Tuning a minibinder against a CdiI immunity protein

The target, a CdiI immunity protein domain-containing protein from Hyphomicrobiales: MSTLDSFYGYLAAHFADADLAGQTDEEAAVAEVSAESRQAYLEILVEGRRVLAAPTLEWKRIGGSANRHFKSEAETRAWLTRMIDLLEARLEQL

The starting binder, 86 residues long: SIEKEIEKAVDDVVKKSSKKDAPKDIMRSVRAIVEKYFSDKDDQRKFQDEFRDFIFSPSGETVLSLEVGGKEYEIDLKAYREFMKQ

Predicted structure:
């Protein structure tokens, strides 16, 4: 029953309006990640790594969810890798 | 023009906002202007992405040049850059 709902929810909640919150992408990637919320973001990390490991990336859906206009699958993969790496690093610090 | 409307909105923000609030206040105004000018969602996002990248960048460039919908735009953001350096 995995639908990647946590992953796409993360994209929408953290990145779609990051600029209106005054956040860079790097800040948005780890916003509200804490000891209390750790388990929820571990689930998002697992889903994000699964998405990045797949042979194809739904890069237009990822862009739409994050309210971004990516120019290619490669650009989207690079951006998503960076965001997921930041999330992982933050979770390791907890 | 969209360029002049944006430049006026930026000038208004730098007169009223703190350095902390200026990036988000500018983006709020710019999104509203872009949504009025472009009906195509991808065009809106492309314009907004280019603008966001400029506003949140540490670069010293004062003119944003971008292409959306087959048309080129140049937006003078010197007032913003000078404000952020104060």
């Amino acid at each position: 029953m995995s639908t990647l709902d946590s992953f796409y929810g993360y994209l929408a909640a953290h990145f779609a309006d990051a600029d209106l919150a005054g956040q860079t992408d790097e800040e948005a990637a780890v916003a509200e990640v804490s000891a209390e919320s750790r388990q929820a973001y571990l689930e998002i990390l697992v889903e994000g790594r699964r998405v990045l490991a797949a042979p194809t990336l739904e890069w237009k859906r990822i862009g739409g969810s994050a309210n971004r206009h990516f120019k290619s699958e490669a650009e989207t993969r690079a951006w998503l890798t960076r965001m997921i790496d930041l999330l992982e690093a933050r979770l390791e610090q907890l | 023009s969209i360029e002049k409307e944006i430049e006026k909105a930026v000038d208004d923000v730098v007169k009223k906002s703190s350095k902390k609030d200026a990036p988000k206040d500018i983006m709020r105004s710019v999104r509203a202007i872009v949504e009025k000018y472009f009906s195509d969602k991808d065009d809106q996002r492309k314009f907004q992405d280019e603008f966001r990248d400029f506003i949140f960048s540490p670069s010293g460039e004062t003119v944003l040049s971008l292409e959306v919908g087959g048309k080129e735009y140049e937006i003078d953001l010197k007032a913003y850059r000078e404000f952020m350096k104060q």

The target site took in helical residues Ala16 to Ala21 and Gly64, plus two loop stretches, Gly22 to Thr24 and Asn67 to His69. From the binder's second helix, Arg31 formed salt bridges with the target's Asp17 and Asp19, while Lys24 and Met27 rested against its Leu20 and Asp19, respectively. The binder's third helix ran from the target's His69 to its Thr24.

All structures and binding effects here were computed, and none were measured. Each round mutated the parent sequence, meaning the best design up to that point, and was judged against it.

Round 1 changed aspartate 42 to glutamate, arginine 52 to glutamate and phenylalanine 56 to leucine, all in the third helix. The predicted complex was far looser than the parent's. No reliable placement emerged, so only the old contacts offered clues. The binder's Arg52 had paired with the target's Asp19, and glutamate may have turned that attraction into repulsion, though the other mutations could have contributed.

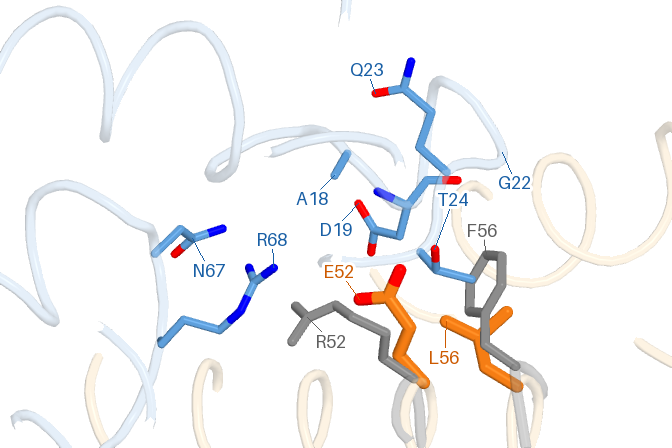
Phenylalanine 56 to leucine and arginine 52 to glutamate, overlaid on the parent's pose near target Asp19, Thr24 and Arg68, with old side chains gray, new ones orange and target residues blue. Here and below, any dashes link polar atoms that lie close in one sampled model; some don't hold up in repeat predictions, and the text doesn't count them.

For round 2, consider glutamine 48 to arginine, aspartate 49 to serine and aspartate 76 to serine, which together improved predicted binding and were carried forward. In the third helix, Gln48 had only grazed the target's Asn67, whereas Arg48 formed salt bridges with its Asp17 and Asp19. The binder's Arg31 gave up Asp17. Ser49 kept the old hydrogen bond to the target's His69 backbone, and position 76 lay on a strand clear of the target. The new charge pairing was a plausible cause, but was not tested alone.

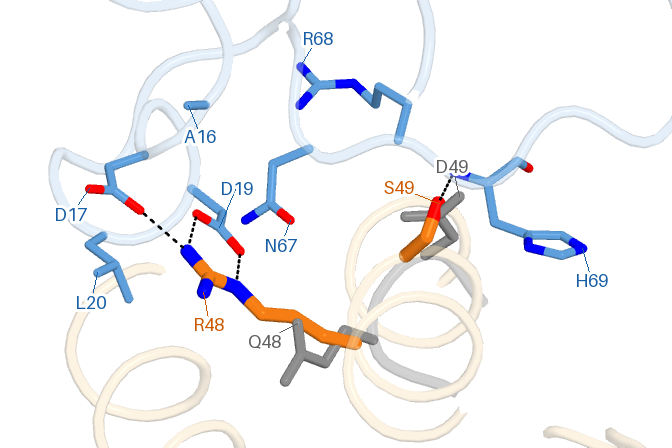
Aspartate 49 to serine and glutamine 48 to arginine, with target Asp17, Asp19, Arg68 and His69.

In round 3, the binder bearing threonine 62 to leucine was predicted to stick about as well as the parent, which was retained. Neither side chain at this loop position made lasting contact with the target.

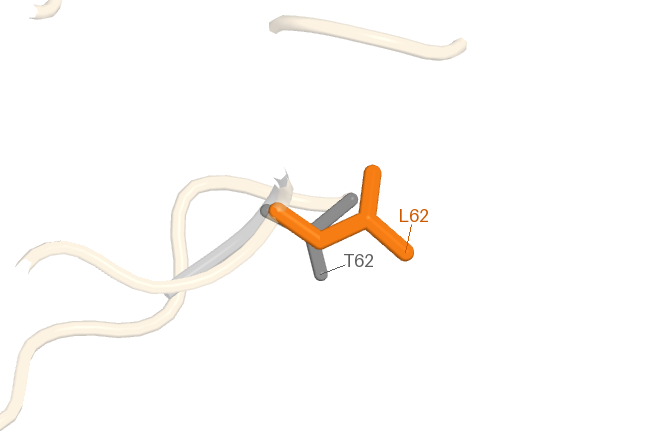
Threonine 62 to leucine, with no target residue near enough to draw.

Round 4 combined arginine 28 to phenylalanine, arginine 45 to alanine and phenylalanine 56 to leucine. The complex was predicted to be much looser, and its arrangement was uncertain. In the parent, Arg28 had hydrogen-bonded to the target's Leu20 backbone and Arg45 to its Asn67. Neither replacement side chain could donate such a bond.

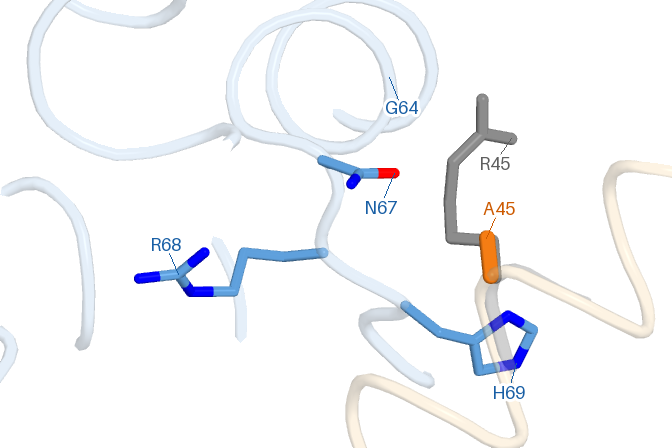
Arginine 45 to alanine, overlaid on the parent's pose beside target Asn67, Arg68 and His69.

Round 5 tried methionine 27 to phenylalanine, which worsened predicted binding. The ring still lay against the target's Asp19, but the binder's Arg48 lost touch with target Leu20, and Ser49 lost its backbone hydrogen bond to target His69. A rigid ring in place of a flexible chain may have disturbed how the helices settled.

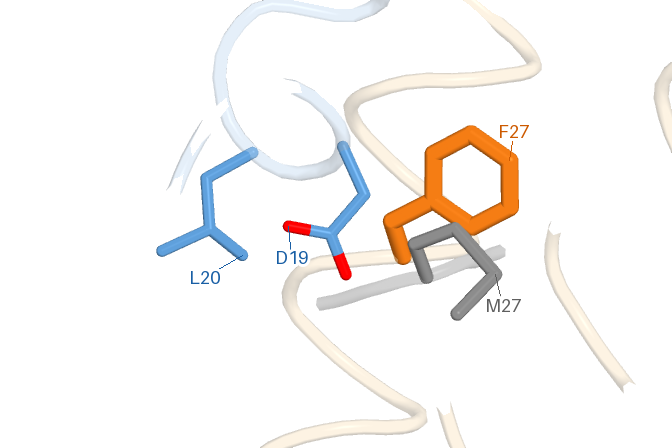
Methionine 27 to phenylalanine, beside target Asp19 and Leu20.

In round 6, the binder bearing arginine 28 to phenylalanine, lysine 46 to threonine and serine 49 to glutamine was expected to stick less well than the parent. Phe28 still met the target's Leu20, but without the hydrogen bond. The shorter Thr46 hardly reached target His69, and Gln49 no longer packed against it, though its backbone bond survived. That thinner coverage may have mattered.

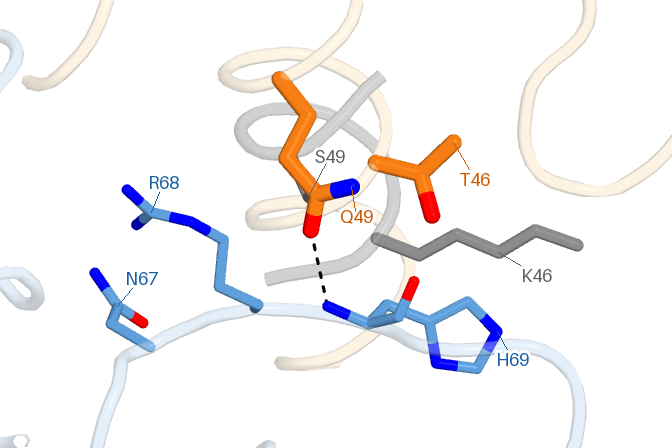
Serine 49 to glutamine and lysine 46 to threonine, with target Asn67, Arg68 and His69.

Round 7 changed valine 14 to leucine, proline 23 to lysine and arginine 28 to lysine. The modelled complex was tighter, and this became the parent sequence. The contacts did not explain why: Leu14 stayed off the target, Lys23 only brushed its Asp19, and Lys28 kept the packing against its Leu20 while losing the hydrogen bond. The benefit may have lain within the binder's own helices.

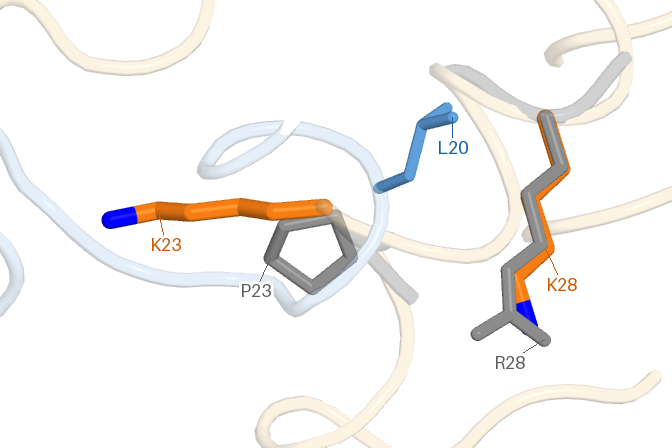
Arginine 28 to lysine and proline 23 to lysine, with target Leu20.

For round 8, consider arginine 52 to glutamate alone, which sharply worsened predicted binding. Arg52 had paired with the target's Asp19 and hydrogen-bonded to its Asn67 backbone. Glu52 held no lasting contact, and the binder shifted. Repulsion from Asp19 was the likely reason.

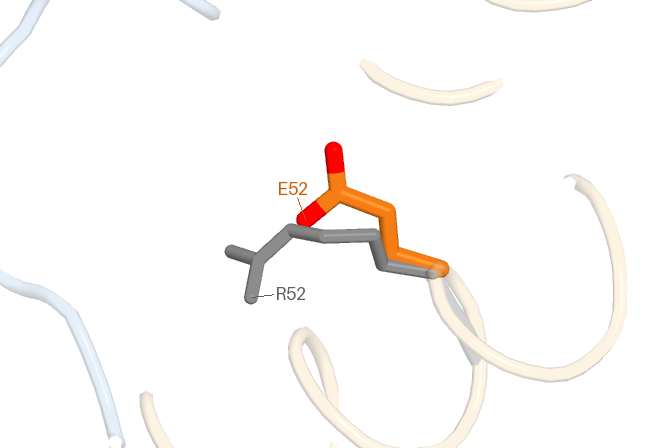
Arginine 52 to glutamate, with the parent overlaid on the new pose and no target residue near enough to draw.

In round 9, the binder bearing methionine 27 to glutamate was predicted to stick far worse than the parent. Met27 had rested on the target's Asp19, but Glu27 scarcely reached it, and the binder moved again. This aspartate seemed to tolerate a nearby acid poorly from either helix.

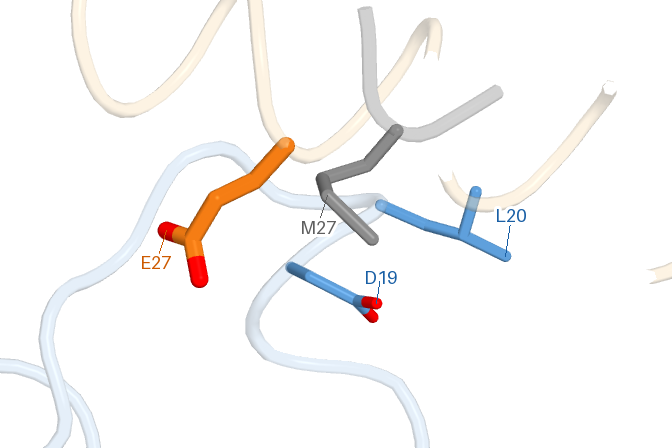
Methionine 27 to glutamate, beside target Asp19 and Leu20.

Round 10 brought arginine 31 to tyrosine, arginine 48 to histidine and arginine 52 to isoleucine. The predicted complex was far looser, with no trustworthy placement. Arg48 and Arg52 had supplied salt bridges to the target's aspartates, so removing three positive charges at once probably left that acidic patch without partners.

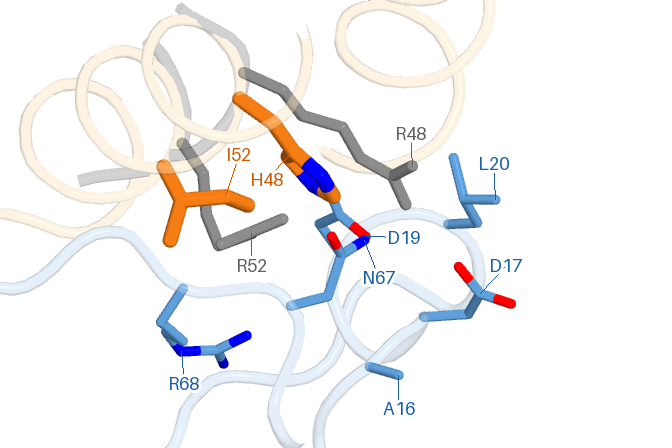
Arginine 52 to isoleucine and arginine 48 to histidine, overlaid on the parent's pose near target Asp17, Asp19 and Arg68.

Round 11 tried arginine 48 to glutamate, arginine 52 to histidine and phenylalanine 56 to tryptophan, which greatly weakened predicted binding and left the docking unresolved. Glu48 put an acid where arginine had bridged the target's Asp17 and Asp19. Tryptophan may also have been too large where Phe56 had covered target Gly22 to Thr24.

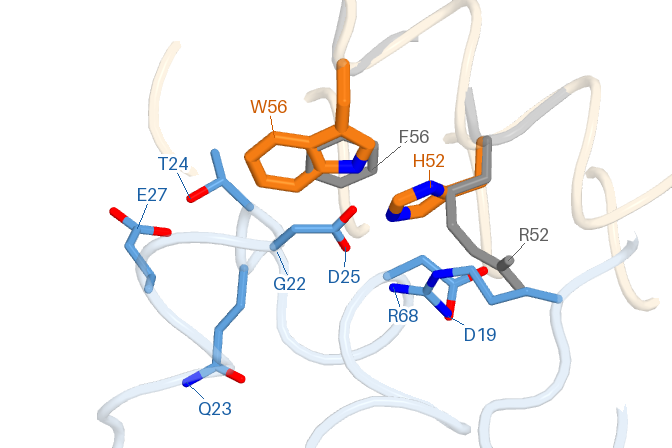
Phenylalanine 56 to tryptophan and arginine 52 to histidine, overlaid on the parent's pose near target Asp19, Gly22 to Asp25 and Arg68.

In round 12, the binder bearing arginine 45 to isoleucine, serine 49 to asparagine and phenylalanine 56 to methionine was expected to stick much less well. It could not be placed reliably. Isoleucine could not repeat Arg45's hydrogen bond to the target's Asn67, and methionine lacked Phe56's flat face, but the blame could not be divided.

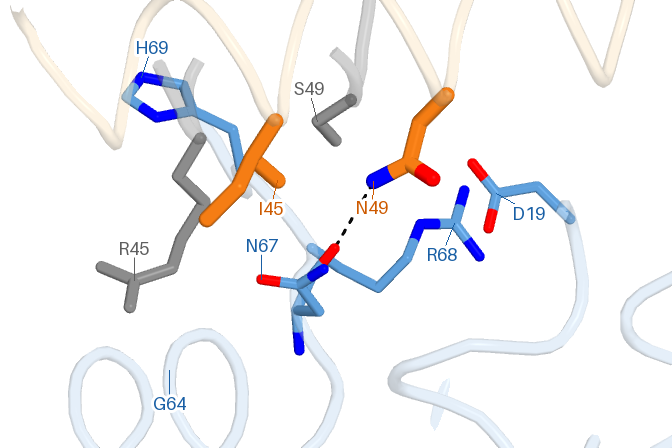
Arginine 45 to isoleucine and serine 49 to asparagine, overlaid on the parent's pose near target Asn67, Arg68 and His69.

Round 13 changed arginine 52 to glutamine. The predicted complex was tighter, and the mutation was kept. Gln52 gave up the salt bridge to the target's Asp19 but still packed against it, and no longer held a positive charge beside target Arg68. The binder's Arg31 took over Asp17 from Arg48 and regained a hydrogen bond to the target's Ala16 backbone. Between an acid and a base, a neutral amide probably avoided the repulsion that arginine and glutamate each faced.

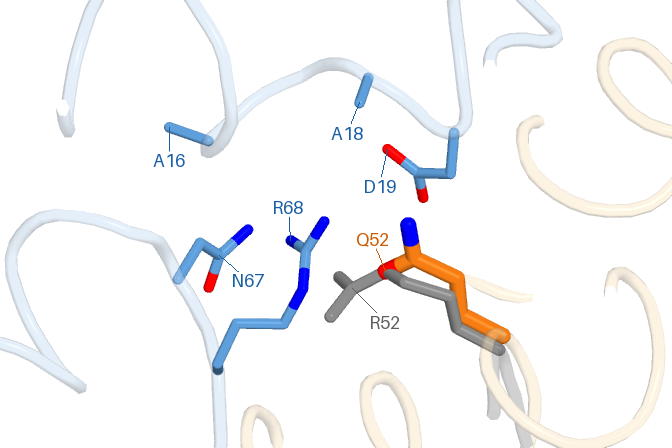
Arginine 52 to glutamine, with target Asp19, Asn67 and Arg68.

For round 14, consider glycine 60 to phenylalanine, which left predicted binding about the same and was not adopted. This loop position stayed clear of the target even with a large ring.

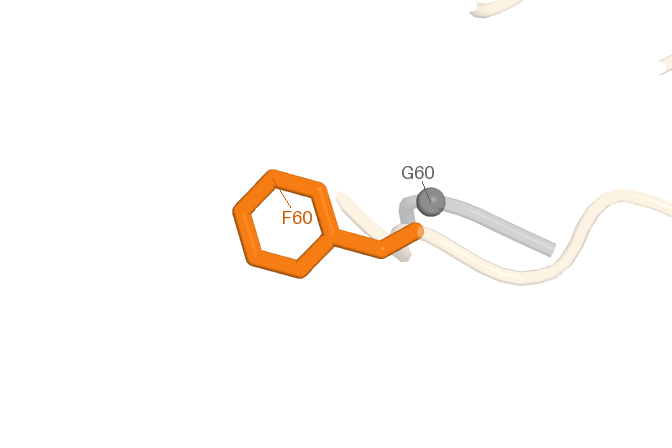
Glycine 60 to phenylalanine, with no target residue near enough to draw.

In round 15, the binder bearing lysine 24 to phenylalanine, arginine 31 to glutamine and phenylalanine 56 to tryptophan was predicted to stick far worse, with no dependable binding geometry. Lys24 had lain against the target's Leu20 and Ala21, and Arg31 had bridged its Asp17 and Asp19. Glutamine could not supply that charge, one possible cause among three.

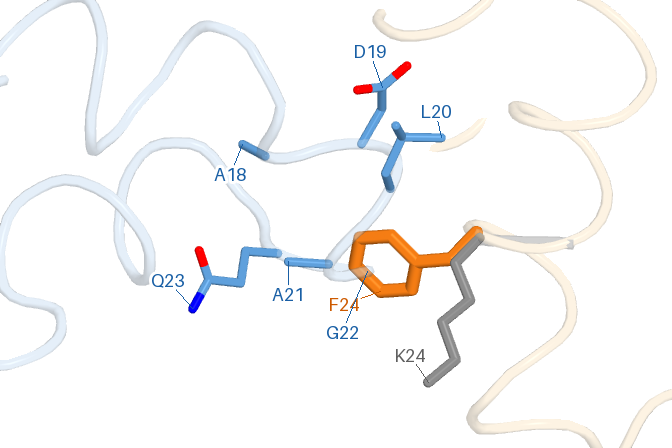
Lysine 24 to phenylalanine, overlaid on the parent's pose near target Leu20 and Ala21.

Round 16 made serine 29 to alanine, glutamine 52 to arginine and serine 76 to lysine. The modelled complex was looser than the parent's. Positions 29 and 76 stayed off the target, while Arg52 again sat beside its Arg68, and the binder's Arg31 lost target Ala16 and Asp17. This largely reversed round 13, pointing to position 52.

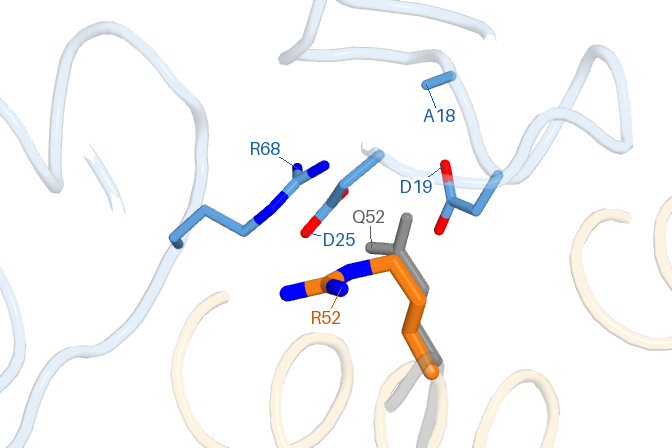
Glutamine 52 to arginine, with target Asp19 and Arg68.

Round 17 tried lysine 46 to arginine, glutamate 50 to methionine and phenylalanine 56 to arginine, which strongly worsened predicted binding and gave no credible docking. Lys46 had packed against the target's His69, which Glu50 had only skimmed. Trading Phe56's ring for a charged chain may have cost the fit over target Gly22 to Thr24.

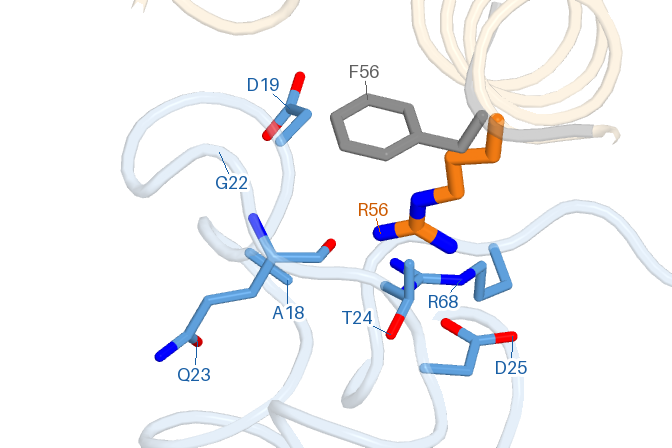
Phenylalanine 56 to arginine, overlaid on the parent's pose near target Asp19 and Gly22 to Asp25.

The best design came from round 13 and carried the mutations of rounds 2, 7 and 13. It was predicted to bind far better than the start, with a confidently modelled interface.

Its sequence: SIEKEIEKAVDDVLKKSSKKDAKKDIMKSVRAIVEKYFSDKDDQRKFRSEFQDFIFSPSGETVLSLEVGGKEYEISLKAYREFMKQ

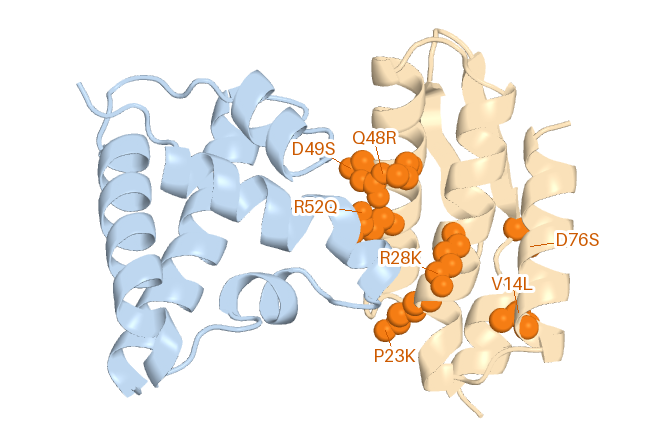
The final complex, with the target pale blue, the binder pale orange and side chains that differ from the start as orange spheres.

The predictions favored a binder that met the target's Asp17 and Asp19 with positive charge, from arginines at 31 and 48, while keeping neutral glutamine at 52, between target Asp19 and Arg68. Flexible methionine was preferred at 27. Lys24 and Lys28 covered the target's Leu20, and Arg45, Lys46 and a small polar Ser49 held its Asn67 to His69 loop. Phenylalanine at 56 looked worth keeping, since every variant replacing it fared far worse, although it was never changed alone.

The things to avoid, on these predictions, were acids at binder positions 27 and 52, a ring at 27, and stripping the arginines from the acidic patch. Extra hydrophobic bulk at loop positions 60 and 62 brought no clear gain.